# Reshaping a minibinder against a mycoplasma surface protein

The surface covered by this minibinder was mainly a helical stretch of leucines and isoleucines, bordered by polar and charged side chains. It belongs to a BspA family leucine-rich repeat surface protein from the Mycoplasma mycoides group. All structures and binding effects described here were computed, not measured.

Target sequence: MAIILKQAIYNADKTECLEIGYFLNSKSEIQIQHMPITIKKVPSALPKEITSLKEAFQANLNKFIDGIQYWDTSNVTDMSFMFNGAQNFNQDISSWKTSKVKNMSFMFSGCRCFNQNISKWDFSRVINISYMFEATNSFKKTYLNLILISYLLEKIERKTL

Starting binder: SNLTEMRRIILAFIREFVEKRVNKARAKGMNKAQLKKKFAKFKAGVQNLVKVQLNLSDQLSAQIVGKIFDDAIQ

The predicted pose of the binder on its target:
């Protein structure tokens, strides 16, 4: 059973998140509450307690979600499903810190417009990239190949130092 | 062709990745001999990665990766 630690607050038309909500999930992780699919603006400060962004913007309708570009993601370990089904999403999030992220499965699955170069993200602790780019029609094959190469190079480095 | 350009982009990425690690170790005071020893197993792994991912012969992958590491360690 999920235990709500802080309830999200939205404006009347559900286009802006005024306060980010989060809960203790079944894995004892502090997880962001899933936001209404109409959200296009969020606070620039991500609560430090949050370690899971799982499903945060699943099925979001907007090309940009203003504020997320400023998020400090350095404590985040799970980004799975974060934009799953967000068909129009195409925001530059290349600045996010991903050094602690273990799970990126389905993160951009169904993001038909997504085409941002995230090949410089840190994949050294990523265990799961299953279906990360499933049905991403606009995503450059070069970016996909570079992400795979980066992931494999990080694994070789770990084994051989 | 697109395949040849893809290989160039991937190899440039690998070269940058290697250079960053070698330069970091050199900044800590390692000389050329120490760098060659430290990165020997990593070099072998990168050689296999290039062989498999770019579908190259053992000889060509060794030549390419050998040059990448020689340039970085120099």
């Amino acid at each position: 059973m999920a235990i709500i630690l802080k309830q999200a607050i939205y404006n009347a038309d559900k286009t802006e998140c005024l306060e980010i909500g989060y809960f203790l999930n079944s894995k004892s992780e502090i997880q962001i509450q899933h936001m209404p699919i109409t959200i296009k603006k969020v606070p620039s400060a991500l609560p430090k307690e949050i370690t899971s962004l799982k499903e945060a913007f699943q099925a979001n309708l907007n090309k940009f979600i203003d504020g997320i570009q400023y998020w400090d993601t350095s404590n985040v370990t799970d980004m799975s499903f974060m934009f799953n089904g967000a068909q129009n999403f195409n925001q530059d999030i290349s600045s996010w810190k991903t050094s602690k992220v273990k799970n990126m499965s389905f993160m951009f699955s169904g993001c038909r417009c997504f085409n941002q170069n995230i090949s410089k993200w840190d994949f050294s602790r990523v265990i799961n990239i299953s279906y990360m780019f499933e049905a991403t029609n606009s995503f450059k094959k070069t970016y996909l190949n570079l992400i795979l190469i980066s992931y494999l190079l990080e694994k070789i480095e770990r084994k051989t130092l | 062709s697109n395949l040849t350009e893809m290989r160039r982009i991937i190899l440039a990425f690998i070269r940058e990745f290697v250079e960053k690690r070698v330069n970091k170790a050199r900044a800590k005071g390692m000389n050329k001999a120490q760098l060659k020893k430290k990165f020997a197993k990593f070099k072998a792994g990168v050689q296999n990665l290039v062989k498999v991912q770019l579908n190259l012969s053992d000889q060509l992958s060794a030549q390419i990766v050998g040059k990448i590491f020689d340039d970085a360690i120099q």

The binder had 74 residues, so every residue numbered above 100 belongs to the target. Initially, F13 and F17 on binder helix 1, with F42 and L49 on helix 2, covered a hydrophobic strip from target L146 to I156. Each trial altered the working design, the best so far, and was compared with it.

## Trial 1: F17->S and V46->Y

The predicted binding verdict on F17->S with V46->Y was much worse. F17 had rested against target L153 and E154, whereas serine only grazed L153. Tyrosine at 46 made fuller contact with L153 and I156 than valine had, but apparently could not replace the missing ring.

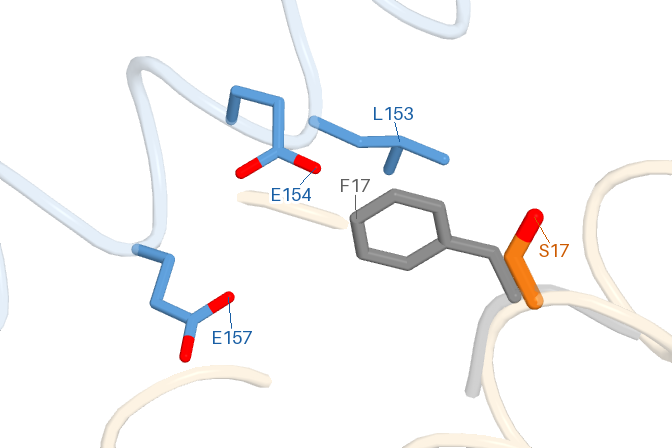
F17->S near target L153, E154 and E157, with the old side chain gray, the new one orange and target residues blue. Here and below, any dashes link polar atoms that lie close in one sampled model; a bond that most other predictions lack is treated as absent in the text.

## Trial 2: I9->V, I10->T, G45->V and L49->V

Carrying I9->V, I10->T, G45->V and L49->V, the modelled complex appeared less stable than the working design. V9 kept its contacts, T10 added a hydrogen bond to target N145, and V45 leaned on I156. However, the shorter V49 lost L153 and I156, and binder F13 also lost L153, which may have outweighed those gains.

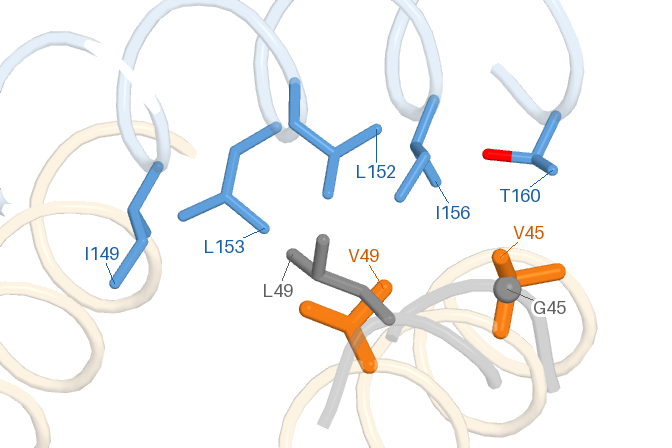
L49->V and G45->V near target L152, L153 and I156.

## Trial 3: F17->H and L49->Y

The variant with F17->H and L49->Y was predicted to be a far weaker binder. It could not be placed reliably, leaving its contacts unknown. Both original side chains had touched target L153, and more polar rings plausibly suited that greasy surface poorly.

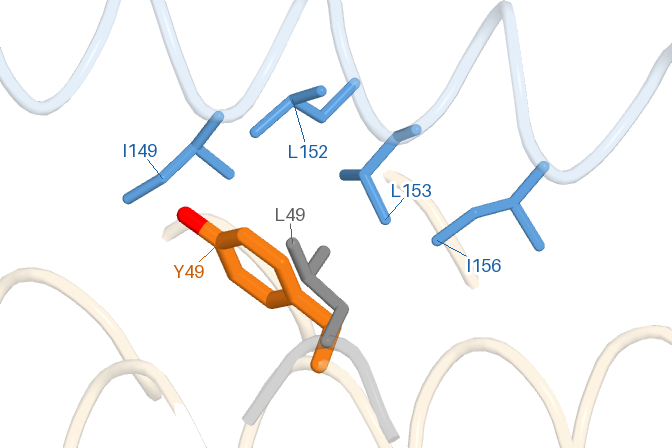
L49->Y near target I149, L152, L153 and I156.

## Trial 4: I9->V, F17->E, F42->R and L49->D

With I9->V, F17->E, F42->R and L49->D, predicted binding worsened sharply, and no dependable bound arrangement emerged. Charges replaced the side chains covering target L152, L153 and I156. Burying a charge without a partner is costly, a likely reason for the result.

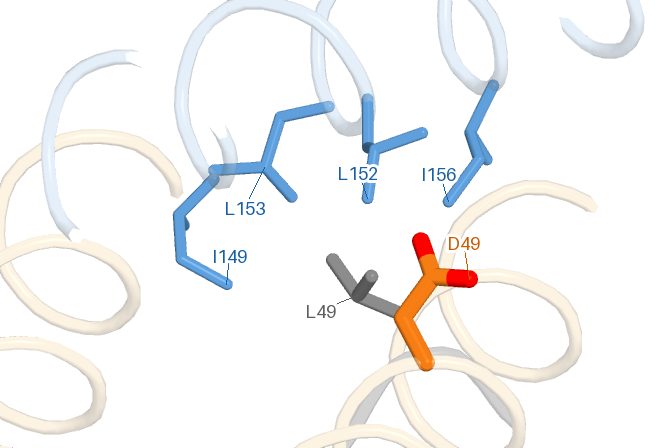
L49->D, overlaid on the earlier design's pose, near target L152, L153 and I156.

## Trial 5: I10->N

Carrying I10->N, the modelled complex appeared about as stable as the working design. Asparagine on helix 1 touched target I149 as isoleucine had, although binder Q53 lost that contact. Position 10 seemed to tolerate a polar residue of similar size, but the starting sequence remained the working design.

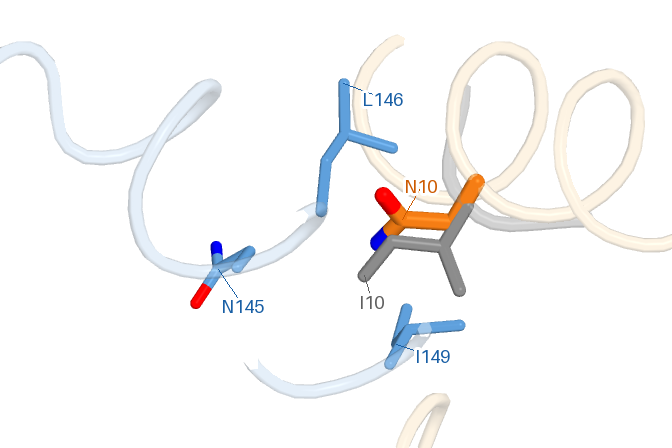
I10->N near target N145, L146 and I149.

## Trial 6: M6->E

The M6->E variant was a stronger predicted binder and became the working design. Early in helix 1, methionine had lain against target K141 and T142, while glutamate only brushed T142 and N145. These contacts did not explain the gain, though an acid may suit a polar edge near a lysine.

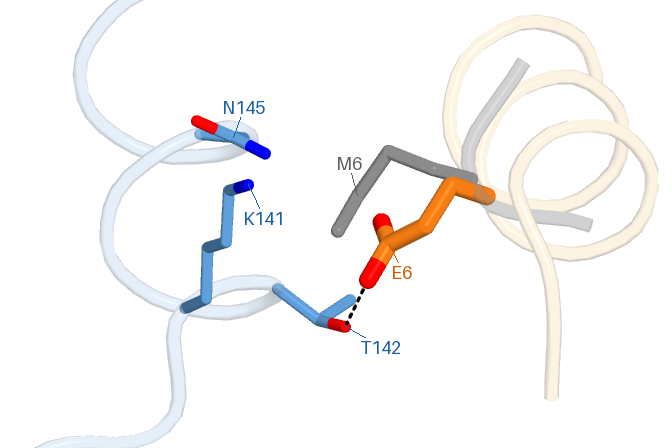
M6->E near target K141, T142 and N145.

## Trial 7: R21->Q and L49->K

The computed verdict on R21->Q with L49->K was a large loss of binding. Glutamine still touched target E157 but gave up arginine's salt bridges to E154 and E157. Lysine retained L152 while losing I149, L153 and I156. Either the lost charge pairing or the thinner hydrophobic cover could have been responsible.

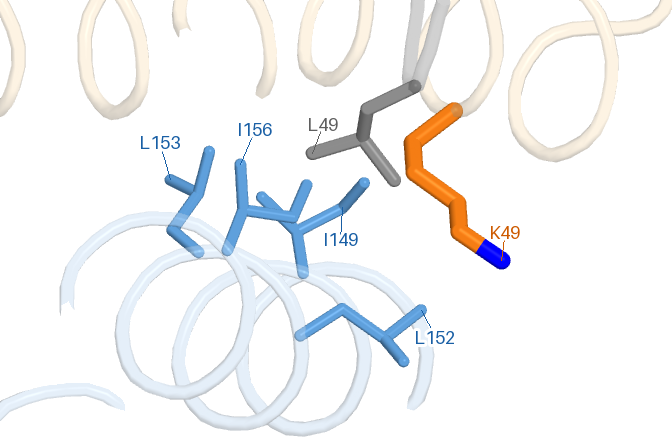
L49->K near target I149, L152, L153 and I156.

## Trial 8: I10->L and F13->L

With I10->L and F13->L, the modelled complex appeared more stable, and both changes were carried forward. Position 10 shifted from target I149 to N145 and L146. L13 kept L146 and I149 but lost the ring's reach to S119, K120, S150 and L153, while binder F17 gained E157. The leucines may have fitted the helix better, even though the salt bridge from binder E16 to K120 disappeared.

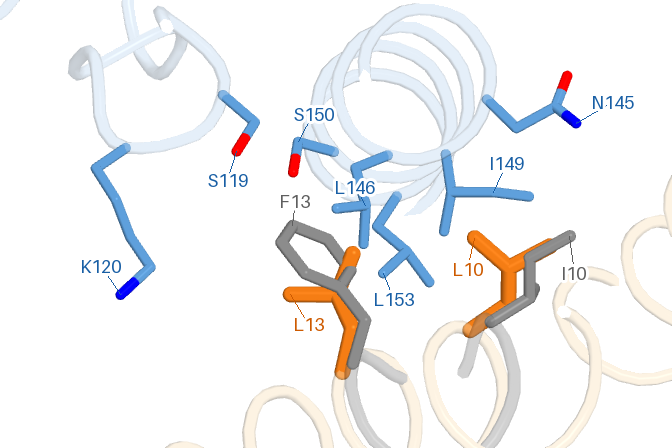
F13->L and I10->L near target K120, N145, L146 and I149.

## Trial 9: I14->K and L49->R

The variant with I14->K and L49->R was expected to bind far more weakly, and its placement was uncertain. Both original residues had met target I149, from helices 1 and 2 respectively. Positive charges were probably unwelcome on that nonpolar patch.

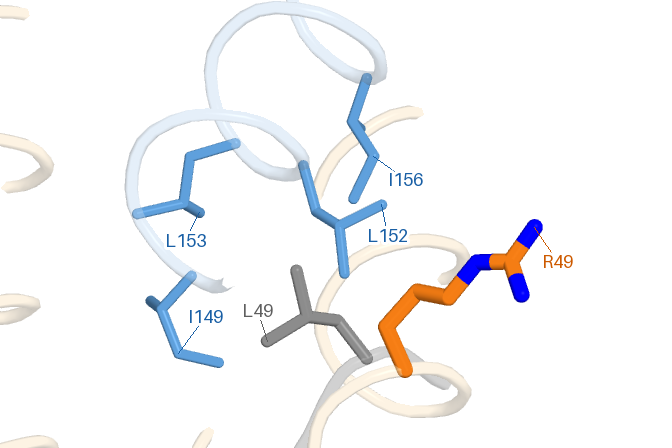
L49->R, overlaid on the earlier design's pose, near target I149, L152 and L153.

## Trial 10: L10->I, L13->H, L60->R and D71->E

Predicted binding worsened with L10->I, L13->H, L60->R and D71->E. Isoleucine traded target N145 and L146 for I149. Histidine left I149, kept L146, reached S119 and K120, and hydrogen-bonded to S150. Positions 60 and 71, on helix 3, had no lasting target contact before or after, and no single change could be blamed.

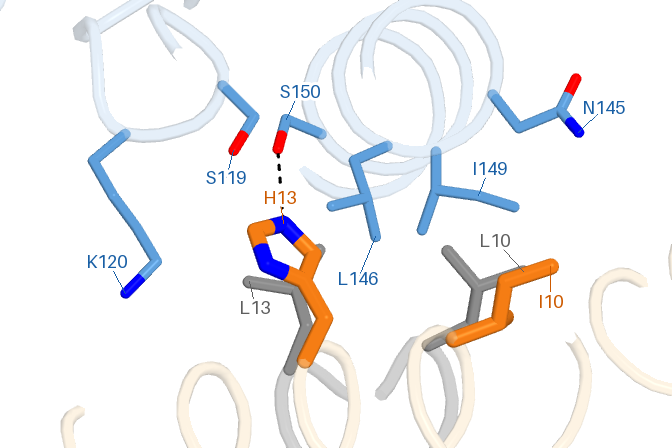
L13->H and L10->I near target N145, L146, I149 and S150.

## Trial 11: F17->L

Carrying F17->L, the computed complex appeared less stable than the working design. Leucine held target L153 but no longer reached E154 or E157. Hydrophobicity alone seemed insufficient here, perhaps because the broad ring also covered the glutamates' carbon stems.

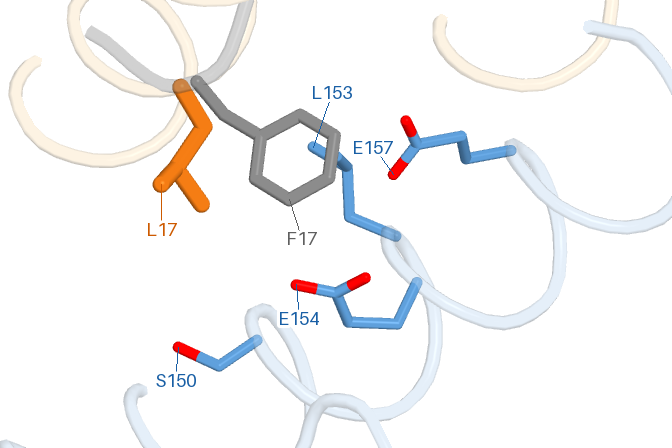
F17->L near target L153, E154 and E157.

## Trial 12: F42->L

The F42->L variant was a weaker predicted binder. Phenylalanine had spanned target I156, E157 and L161, but leucine kept only E157. Binder F39 also lost L161, and F17 lost E154, suggesting that the ring helped seat its neighbours.

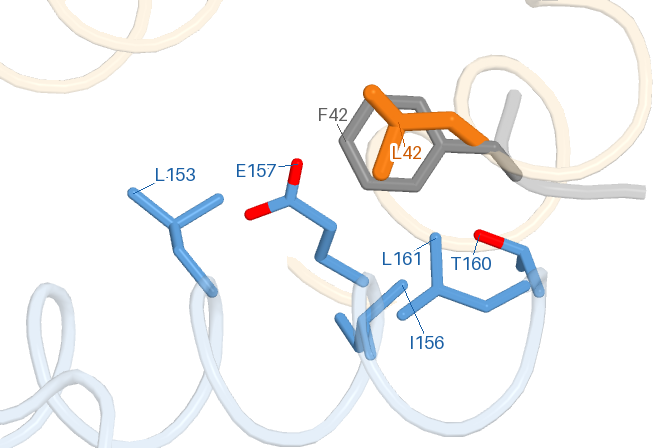
F42->L near target I156, E157 and L161.

## Trial 13: E6->M and L10->F

For E6->M with L10->F, the predicted binding verdict was much worse. In the working design, E6 had by now formed a hydrogen bond to target N145, which methionine could not keep. F10 met I149 instead of N145 and L146, while binder I14 and L49 lost I149, so the ring may have crowded them out.

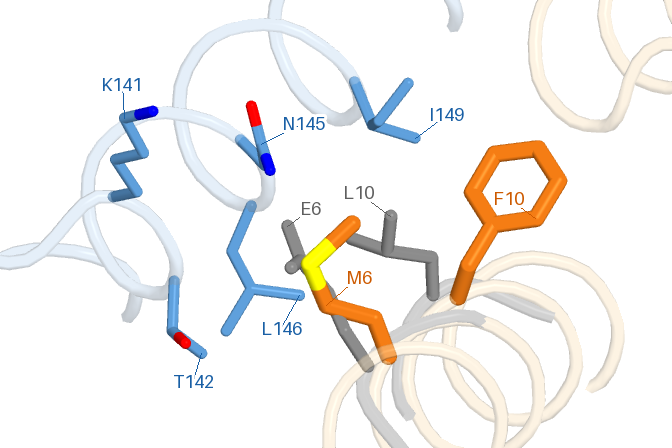
L10->F and E6->M near target N145, L146 and I149.

## Trial 14: L13->H, R21->T, F39->Y and D71->E

Carrying L13->H, R21->T, F39->Y and D71->E, the modelled complex appeared more stable, and this variant became the working design. Histidine kept target L146 and exchanged I149 for a hydrogen bond to S150. Threonine replaced the arginine salt bridges with a hydrogen bond to E157. Y39 stayed against L161, and E71 remained outside the interface.

L13->H and D71->E had also appeared in trial 10, so the accompanying changes mattered. Here binder L10 was retained and picked up I149, possibly covering what position 13 had released.

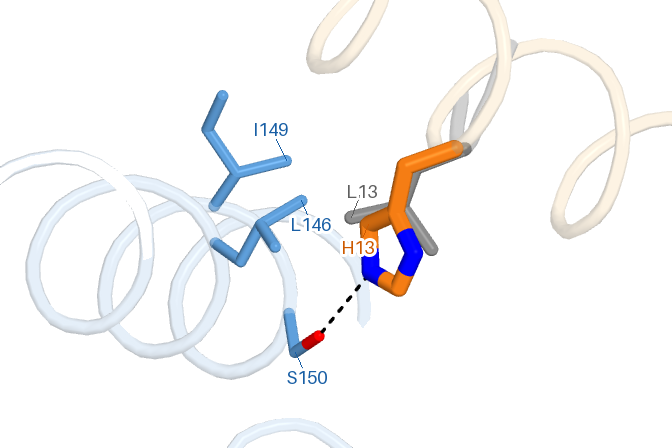
L13->H near target L146, I149 and S150.

## Trial 15: H13->V

The H13->V variant was predicted to bind more weakly than the working design. Valine lost the hydrogen bond and only skimmed target L146, I149 and S150. This single change suggested that histidine's reach and polar ring were useful.

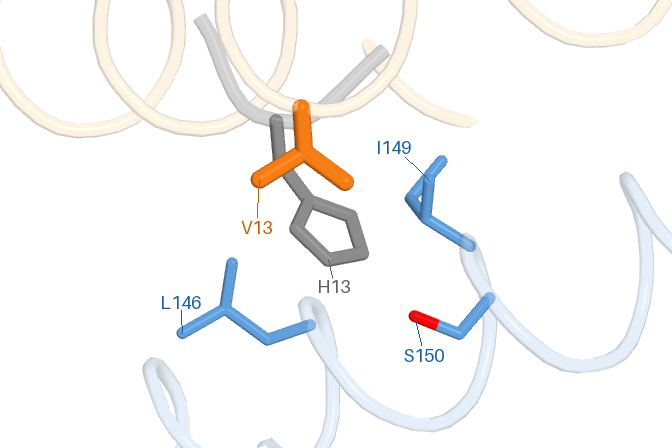
H13->V near target L146, I149 and S150.

## Trial 16: L10->M, K38->R, Y39->K and F42->W

Computed binding fell steeply with L10->M, K38->R, Y39->K and F42->W. Methionine lost target L146. On helix 2, R38 kept L161 but K39 let it go. Tryptophan retained L161 and hydrogen-bonded to T160, yet left I156 and E157. The lost hydrophobic contacts may have cost more than new hydrogen bonds returned.

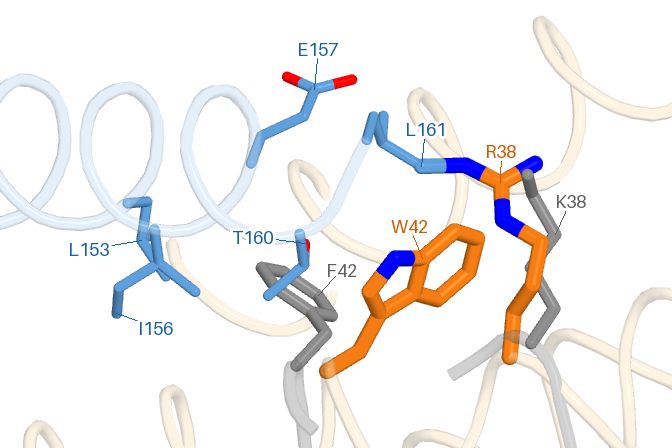
F42->W and K38->R near target I156, T160 and L161.

## Trial 17: E16->Y, V46->T, L49->M and Q53->F

With E16->Y, V46->T, L49->M and Q53->F, the predicted complex appeared less stable. Y16 lost a faint contact with target K120, T46 settled against L153, and M49 lost I149. F53 extended beyond L152 to N145, L148 and I149. Meanwhile binder F17 and T21 lost their interactions with E157, and F42 lost L161, so gains at one end may have loosened the other.

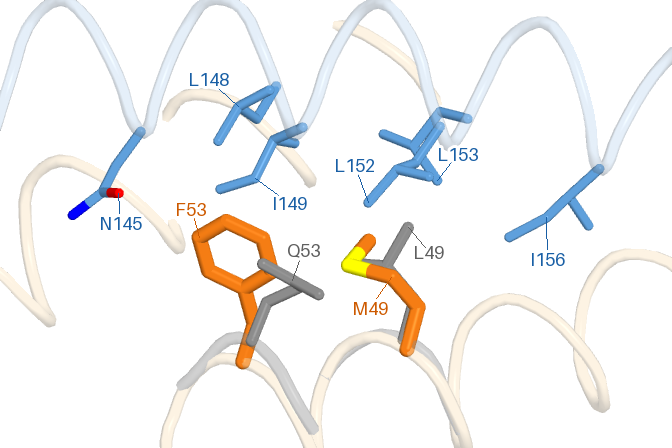
L49->M and Q53->F near target L148, I149, L152 and L153.

## The final design

The best design came from trial 14 and was predicted to bind far better than the start. It carried M6->E, I10->L, F13->H (by way of leucine), R21->T, F39->Y and D71->E.

Final binder: SNLTEERRILLAHIREFVEKTVNKARAKGMNKAQLKKKYAKFKAGVQNLVKVQLNLSDQLSAQIVGKIFDEAIQ

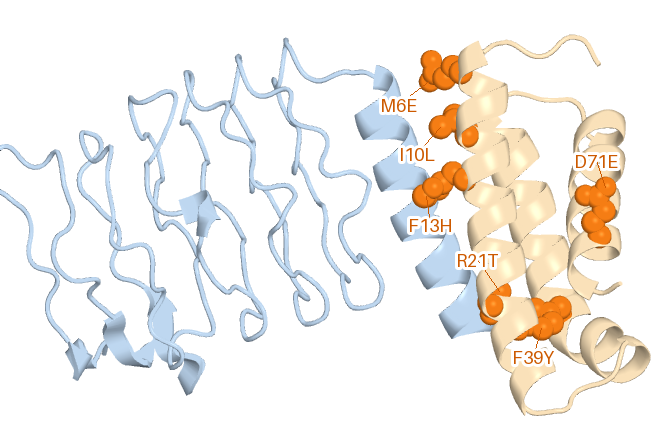
The final complex, with the target pale blue, the binder pale orange and side chains that differ from the start as orange spheres.

## What this target wants from a binder

The predictions favored a hydrophobic centre, with binder L49 over target I149, L152, L153 and I156, and phenylalanines at 17 and 42. Leucine fell short at each aromatic position when tried alone. Every replacement of L49 fared worse, though always alongside other changes.

Around that centre, they favored leucine at 10 and polar partners for polar target residues: E6 for N145, H13 for S150 and T21 for E157. Single changes supported E6 and H13, whereas L10, T21 and Y39, which met L161, arrived only in groups. The starting salt bridges appeared dispensable.

The predictions argued against charges on the hydrophobic strip, smaller side chains at 17 or 42, and valine at 13. With less certainty, they also disfavored phenylalanine at 10 and tryptophan at 42.